# Reviewing nanobody substitutions against Rhizobiaceae MutT

The target is the DNA mismatch repair protein MutT from Rhizobiaceae, possibly a single domain of it. The site spans helices, strands and loops, and mixes aromatic side chains with many acidic ones.

Target sequence: MSSISPALITNGIAENTIFRLDRLDLTVSPDPHPLLLSHAAEISDNWAAEVAANPSLYDGQMVLHSRITLSAGAVHAVGHVVPFSTLLYWRKAKPAGGAAHLFSIPVLLSADNAVIAIKMGAHTANPGKVYCAAGSLDPEDVIDGRCDADLNMAREVLEETGLSLADAVSVGDFHALHADDYVTLFRVYRFAEDAETLVGRIGAHAADEADPEIAGVVAIRDADPARHGYAHFMPPMLAWLFEGGQTS

Starting nanobody, 123 residues: EVQLVESGGGLVQPGRSLTLSCAASGFTVSRYLVGWYRQAPGKQRELVAAIYRGRINYADSVKGRFTISRDNAKNSIYLQMNSLRPEDTALYYCAKGNRDGPLPGYWPFENYWGQGTQVTVSS

Here is the predicted structure of the unmutated complex.
Amino acid sequence: MSSISPALITNGIAENTIFRLDRLDLTVSPDPHPLLLSHAAEISDNWAAEVAANPSLYDGQMVLHSRITLSAGAVHAVGHVVPFSTLLYWRKAKPAGGAAHLFSIPVLLSADNAVIAIKMGAHTANPGKVYCAAGSLDPEDVIDGRCDADLNMAREVLEETGLSLADAVSVGDFHALHADDYVTLFRVYRFAEDAETLVGRIGAHAADEADPEIAGVVAIRDADPARHGYAHFMPPMLAWLFEGGQTS
Amino acid sequence: EVQLVESGGGLVQPGRSLTLSCAASGFTVSRYLVGWYRQAPGKQRELVAAIYRGRINYADSVKGRFTISRDNAKNSIYLQMNSLRPEDTALYYCAKGNRDGPLPGYWPFENYWGQGTQVTVSS
Repeated sequence: MSSISPALITNGIAENTIFRLDRLDLTVSPDPHPLLLSHAAEISDNWAAEVAANPSLYDGQMVLHSRITLSAGAVHAVGHVVPFSTLLYWRKAKPAGGAAHLFSIPVLLSADNAVIAIKMGAHTANPGKVYCAAGSLDPEDVIDGRCDADLNMAREVLEETGLSLADAVSVGDFHALHADDYVTLFRVYRFAEDAETLVGRIGAHAADEADPEIAGVVAIRDADPARHGYAHFMPPMLAWLFEGGQTS
Repeated sequence: EVQLVESGGGLVQPGRSLTLSCAASGFTVSRYLVGWYRQAPGKQRELVAAIYRGRINYADSVKGRFTISRDNAKNSIYLQMNSLRPEDTALYYCAKGNRDGPLPGYWPFENYWGQGTQVTVSS
């Protein structure tokens, strides 16, 4: 029998189809991720090759999932704290059963119904990509065996934009979508300020640094998937938001 | 402009201690992966210690002997090196990495280096 179970169970939910969540259960197991048990040598060999090509790499800790189960109205996920080398191997080799990666996106909506997104700088891992300010789940998001997606989103937005999600005048429900073995959670945070004001605040925050990771700030007002160099989860969310009447 | 200025290196006998300092400007040290790398003659540069948010990572060869710390008010990074050995002889660099967003492929990697400070351990 296989040493690795299927990581993402969709229960027939189609890729890039957004559904609202009534339940969100993000757990983190103290056990090693199954990949670390079944592919230890391959992960180590790949890491050695990656470091040989780029000696500056850092094998830090992150959260990678062994199981994500999608069902009507619910997401249940089992994560593990792993070395970054685990993600690198999984992404490259795509072993059977493998892993899944879950992250959460705060959609910042201005008073005049623009989505406020960042454009990543050339020196980052996602150069030129446009998406809502966010980051991967990491060990600091793990509290008593669970990941707190709201705390993760709040921290990442504050760090990247200087904005506080606590200042939002309304906060929408969680929604989810999946593509391949990635699961995107998101919720809408509506702010009292218009897009021009929010863009200006984020720009001032970024200007505190000589070479900020953010190259620009964009106000998005339509669902055109070609408008910017979007991260893969952005077009479905924008279509849902703007074409699905979610801005009212 | 991003700048990293190392200091505190020198010649010491085995078993002694040194503290390295790195004054950073042009970015906020608390927002990034920061750390120390070293390069011995004829060898590749290697990670010594790194700090990111509340997490610290050490190379196995220095665990228990070296301590990295960060002073956010002074925007500075330190490396306390105890029980120094001849194999610790190297040029020590302070480094700043970047971080990725939520996409797969989170890459905290080093883009900026100081000029380094020499540590020589010999009897």

Nothing here was measured: all structures and effects on binding are a model's predictions. Residues are numbered sequentially along each chain, without an antibody numbering scheme. Every substitution is in the binder, and each round is built on and compared with the running best.

## Round 1: L103G and P104V

In the binder's CDR3, Leu103 rests against target Asn126, and Pro104 against target Tyr182. The double substitution outperforms the start in silico by a wide margin and becomes the running best.

The backbones of Gly103 and Val104 now hydrogen-bond to target Ser136 and Arg91, respectively. A more flexible loop may settle closer to the target, though neither substitution can be credited alone.

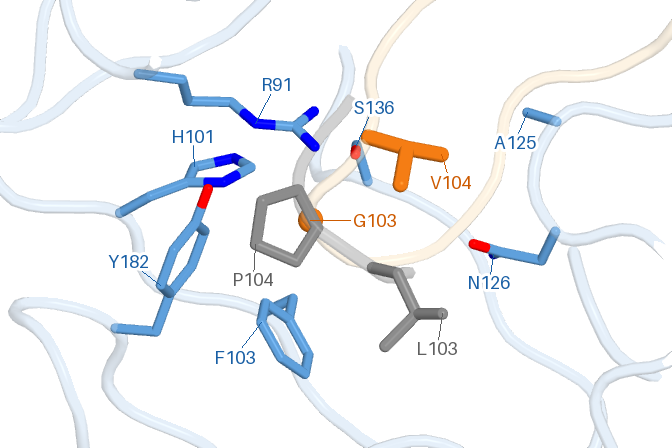
L103G and P104V near target Arg91, Asn126, Ser136 and Tyr182, with old side chains gray, new ones orange and target residues blue. Only one of the repeated predictions is pictured each time, with dashes for its possible hydrogen bonds; only those that persist from model to model count as bonds in the text.

## Round 2: P102N

Pro102 of CDR3 sits in a largely hydrophobic pocket formed by target Phe103, Ile105, Tyr131, Ala134, Gly135 and Phe233. Asparagine is far inferior by the score, so proline stays.

Asn102 only grazes target Asn126 and Phe233, and binder Gly101 loses a backbone hydrogen bond to target Ser136. A polar amide probably replaces neither the ring's packing nor its restraint on the loop.

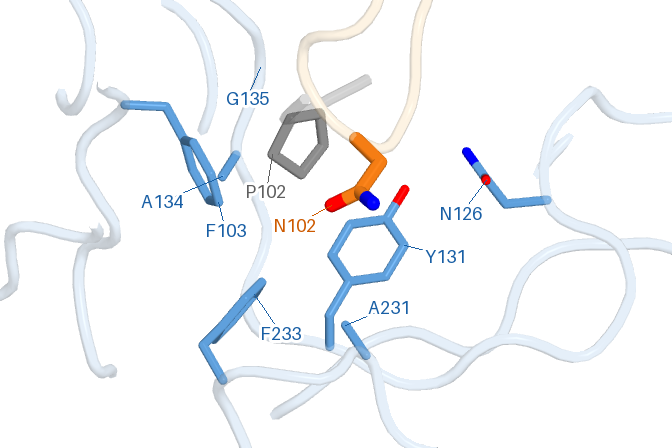
P102N with target Phe103, Asn126, Tyr131 and Phe233.

## Round 3: E110F

Glu110 of CDR3 makes only glancing contact with target His123. With phenylalanine here, the design outperforms the running best in silico, and E110F is carried forward.

Phe110 lies against target Ser56 and Tyr58, and its backbone hydrogen-bonds to that serine. The likely benefit is that an underused charge gives way to a ring able to cover this target loop.

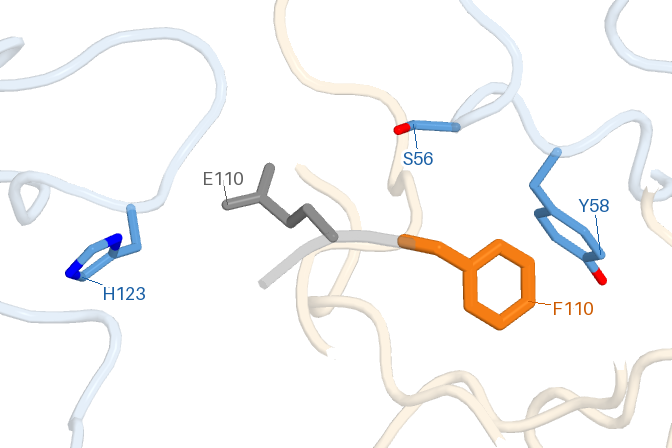
E110F with target Ser56, Tyr58 and His123.

## Round 4: R99N and G103T

In CDR3, Arg99 hydrogen-bonds through its backbone to target Glu213, while Gly103 brushes target His101, Ser136 and Tyr182. The pair underperforms badly in silico and is dropped.

Asn99 keeps the backbone bond and Thr103 meets target Phe103, but binder Pro108 leaves target Tyr58. Removing a positive charge near acidic residues could be costly, as could crowding a glycine position; the two effects are not separated.

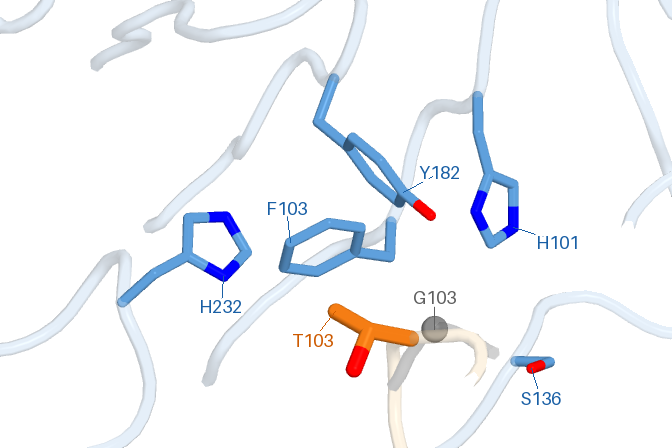
G103T with target His101, Phe103, Ser136 and Tyr182.

## Round 5: P102I and V104G

Binder Pro102 occupies its hydrophobic pocket, and Val104 now leans on target Phe84, Leu87 and Arg91. By the score, the variant is inferior, and neither substitution is kept.

Ile102 lies outside the pocket, against target Met62 and Phe84, while Gly104 has no lasting contact. Disrupted nonpolar packing at either position could account for the result.

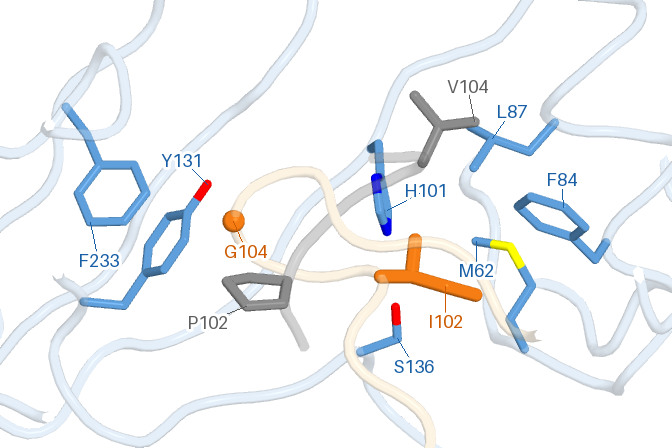
P102I and V104G with target Met62, Phe84, Leu87 and Tyr131.

## Round 6: P102S and Y112N

The pocket proline changes along with CDR3's Tyr112, which touches and hydrogen-bonds to target Asp211. This combination underperforms in silico, leaving the running best in place.

The binder shifts on the target. Ser102 makes a backbone hydrogen bond to target Tyr131 in place of the pocket packing, and Asn112 hardly reaches Asp211. Both anchors seem loosened, in unknown proportion.

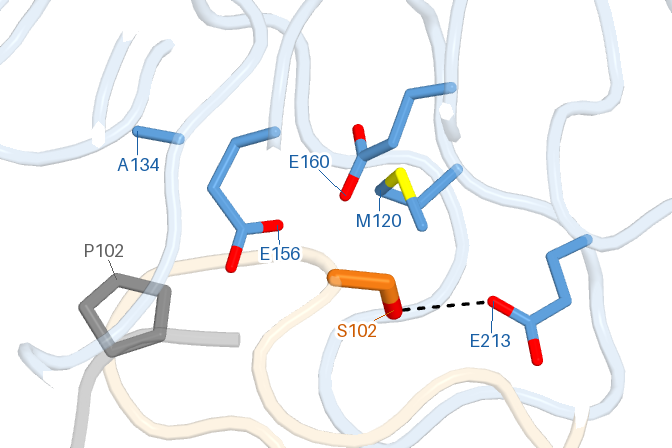
P102S near target Met120, Ala134, Glu156 and Glu160, with the old binder laid onto the new pose.

## Round 7: R99K and G101K

Both CDR3 residues make backbone hydrogen bonds, Arg99 to target Glu213 and Gly101 to target Ser136. The double lysine variant is inferior by the score and is set aside.

Lys99 keeps its bond and adds one to the backbone of target Glu159. Lys101 trades Ser136 for salt bridges with target Glu156 and Glu160. These contacts look favorable and do not explain the result, although burying charge or losing glycine's flexibility may carry a cost.

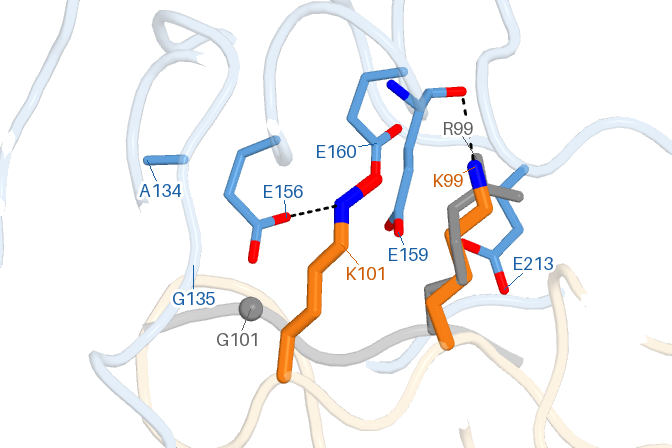
R99K and G101K near target Glu156, Glu159, Glu160 and Glu213, with the old binder laid onto the new pose.

## Round 8: N98Q

Asn98 of CDR3 rests against target Glu213. Lengthening it to glutamine leaves the design about level by the score, so asparagine remains.

Gln98 also reaches target Thr124 and hydrogen-bonds to the backbone of target Ala125, while binder Pro108 loses target Tyr58. The gains and the loss may cancel.

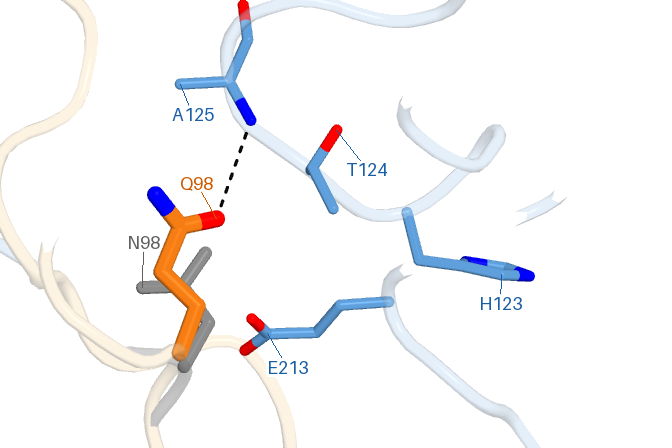
N98Q with target Thr124, Ala125 and Glu213.

## Round 9: L33M

Leu33 of CDR1 is among the binder residues surrounding target Tyr58. Methionine performs about equally in silico and is not adopted.

Met33 touches the same tyrosine, with some reshuffling of contacts elsewhere. Either medium-sized hydrophobic side chain appears adequate here.

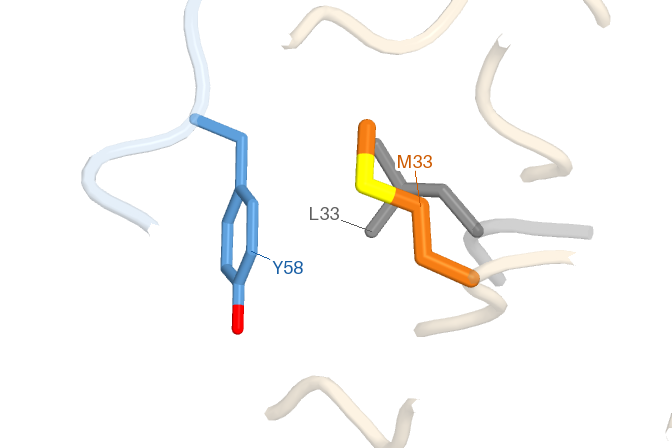
L33M beside target Tyr58.

## Round 10: W107L

Trp107 of CDR3 spreads across target Tyr58, Gly60, Met62 and Phe84 and hydrogen-bonds to the Tyr58 backbone. Leucine underperforms the running best in silico and is discarded.

Leu107 contacts target Leu57, Phe84 and Leu88. Meanwhile, binder Gly101 loses a hydrogen bond to target Ser136, and binder Pro102 loses target Phe103. The cost may come from how leucine repositions the loop, more than from its smaller size.

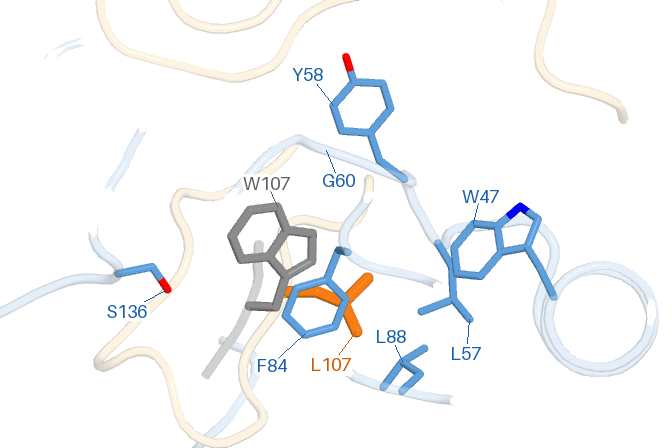
W107L with target Leu57, Tyr58, Phe84 and Leu88.

## Round 11: R31I and P102L

Arg31 of CDR1 forms a salt bridge with target Glu209 and hydrogen-bonds to target His205 and the Glu159 backbone; binder Pro102 fills the pocket. Replacing both gives an inferior design by the score, and the running best stands.

Leu102 retains the pocket contacts, whereas Ile31 merely touches Glu159. Losing arginine's polar bonds is a plausible cause, but leucine may contribute, since neighboring Gly101 loses a bond to target Ser136.

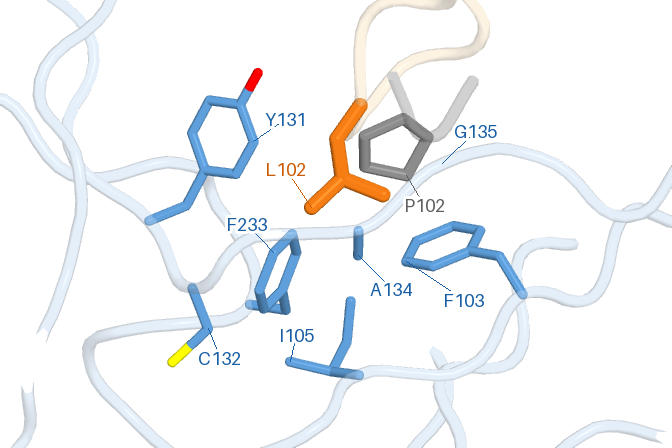
P102L with target Phe103, Ile105, Tyr131 and Phe233.

## Round 12: F110Q

Binder Phe110 covers target Ser56 and Tyr58, with its backbone bonded to the serine. In silico, glutamine underperforms it, so phenylalanine is retained.

Gln110 finds no stable partner on the target. Together with the earlier glutamate, this suggests that a flexible polar side chain, charged or neutral, suits this spot less well than an aromatic ring.

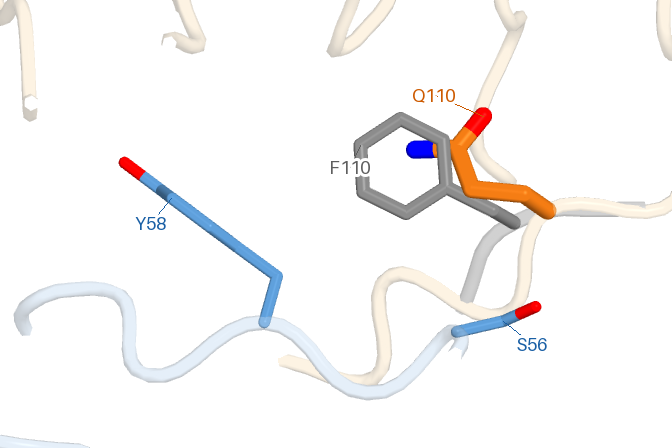
F110Q with target Ser56 and Tyr58.

## Round 13: P102I

Binder Pro102, nestled among target Phe103, Ile105, Tyr131, Ala134 and Phe233, now becomes isoleucine with no accompanying substitution. The result is inferior by the score and is not kept.

Ile102 holds only Tyr131, and binder Gly101 loses its hydrogen bonding to target Ser136. Hydrophobicity alone seems insufficient: proline's compact ring probably both fits the pocket and positions the adjacent backbone.

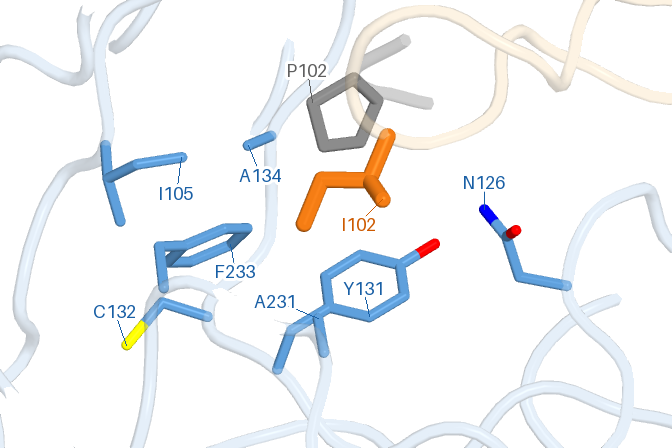
P102I with target Ile105, Tyr131, Ala134 and Phe233.

## Round 14: Y112W

Binder Tyr112 lies against target Asp211 and hydrogen-bonds to it. Tryptophan roughly matches it in silico, and tyrosine stays.

Trp112 preserves both interactions, probably because it too combines an aromatic surface with a hydrogen-bond donor.

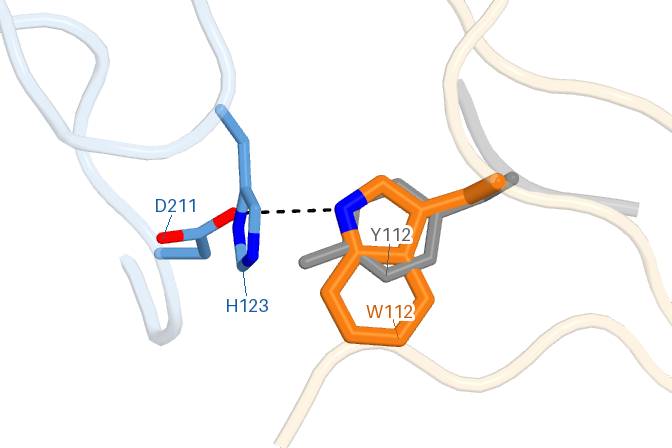
Y112W with target His123 and Asp211.

## Round 15: G26F

Gly26 of CDR1 shares a backbone-to-backbone hydrogen bond with target Ala210. The phenylalanine variant is comparable by the score, so the running best is unchanged.

Phe26 keeps that bond and adds packing against Ala210. The extra contact seems to matter little, and the backbone bond forms with either residue.

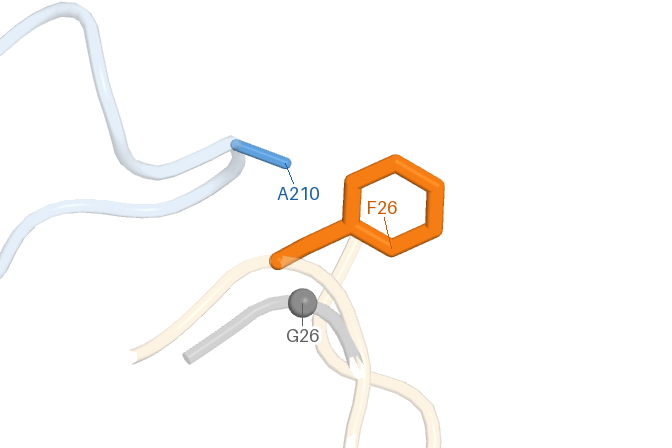
G26F beside target Ala210.

## Round 16: W107I

Binder Trp107 contacts target Tyr58, Gly60, Met62 and Phe84, with a hydrogen bond to the Tyr58 backbone. The isoleucine variant is superior by the score and becomes the running best.

Ile107 itself rests only on target Ala125. Elsewhere, binder Arg99 gains a salt bridge with target Glu213, and binder Leu47 meets target Tyr58. Local contacts do not explain the gain. Given leucine's result, isoleucine's branching next to the backbone may favor a better loop arrangement.

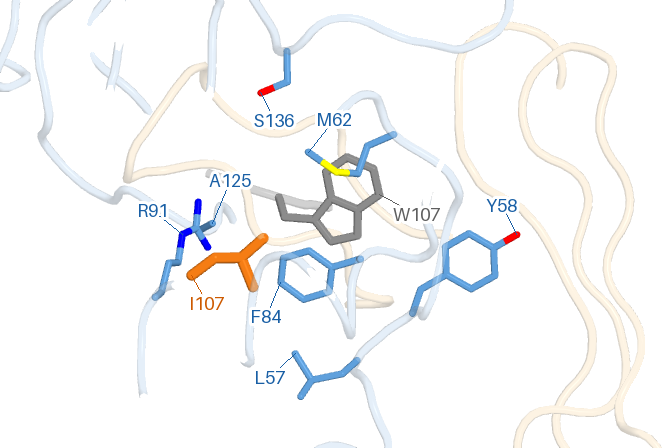
W107I with target Tyr58, Met62, Phe84 and Ala125.

## Round 17: F109T

Phe109 of CDR3 bridges two target loops, touching Ser56 and Leu57 on one and Thr124 and Ala125 on the other. Threonine underperforms in silico and is not carried forward.

Thr109 reaches only Ser56, and binder Arg99 loses its salt bridge with target Glu213. Threonine is probably too short to span the gap.

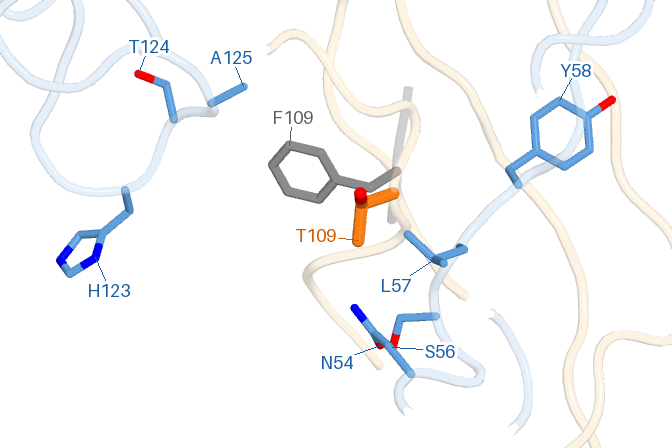
F109T with target Ser56, Leu57, Thr124 and Ala125.

## The overall best: L103G, P104V, W107I and E110F

The design from round 16 is the overall best. It far outperforms the start in silico, and its interface is predicted with confidence.

Final sequence: EVQLVESGGGLVQPGRSLTLSCAASGFTVSRYLVGWYRQAPGKQRELVAAIYRGRINYADSVKGRFTISRDNAKNSIYLQMNSLRPEDTALYYCAKGNRDGPGVGYIPFFNYWGQGTQVTVSS

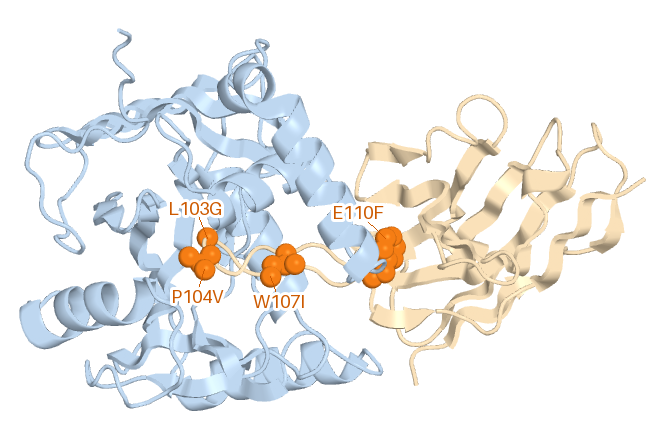
The whole final complex, with the target pale blue, the binder pale orange and side chains that differ from the start as orange spheres.

## What this target wants from a binder

The predictions favor a CDR3 with Pro102 in the pocket lined by target Phe103, Ile105, Tyr131 and Phe233. They also favor aromatic rings at binder positions 109 and 110, the first bridging two target loops and the second against target Tyr58. Binder Gly103 and Val104 are favored as a pair, and both end up hydrogen-bonding through their backbones to target Arg91. At binder position 107, isoleucine ranks above tryptophan, and leucine below it.

Around this core, the modelled binder meets acidic residues with arginines: Arg31 pairs with target Glu209, Arg53 with target Asp138, Glu156 and Glu159, Arg55 with target Asp138, and Arg99 with target Glu213. None is varied alone, so their individual contributions are uncertain. Binder position 112 accepts tyrosine or tryptophan and position 33 leucine or methionine, while N98Q and G26F make little predicted difference.

The predictions argue against replacing Pro102, even with hydrophobic isoleucine, and against the polar side chains tried at 109 and 110. They also disfavor the paired substitutions that replace Arg99 while adding a side chain at Gly101 or Gly103, even when new salt bridges appear. Better predicted binding seems to depend on the fit of the whole loop more than on any added contact.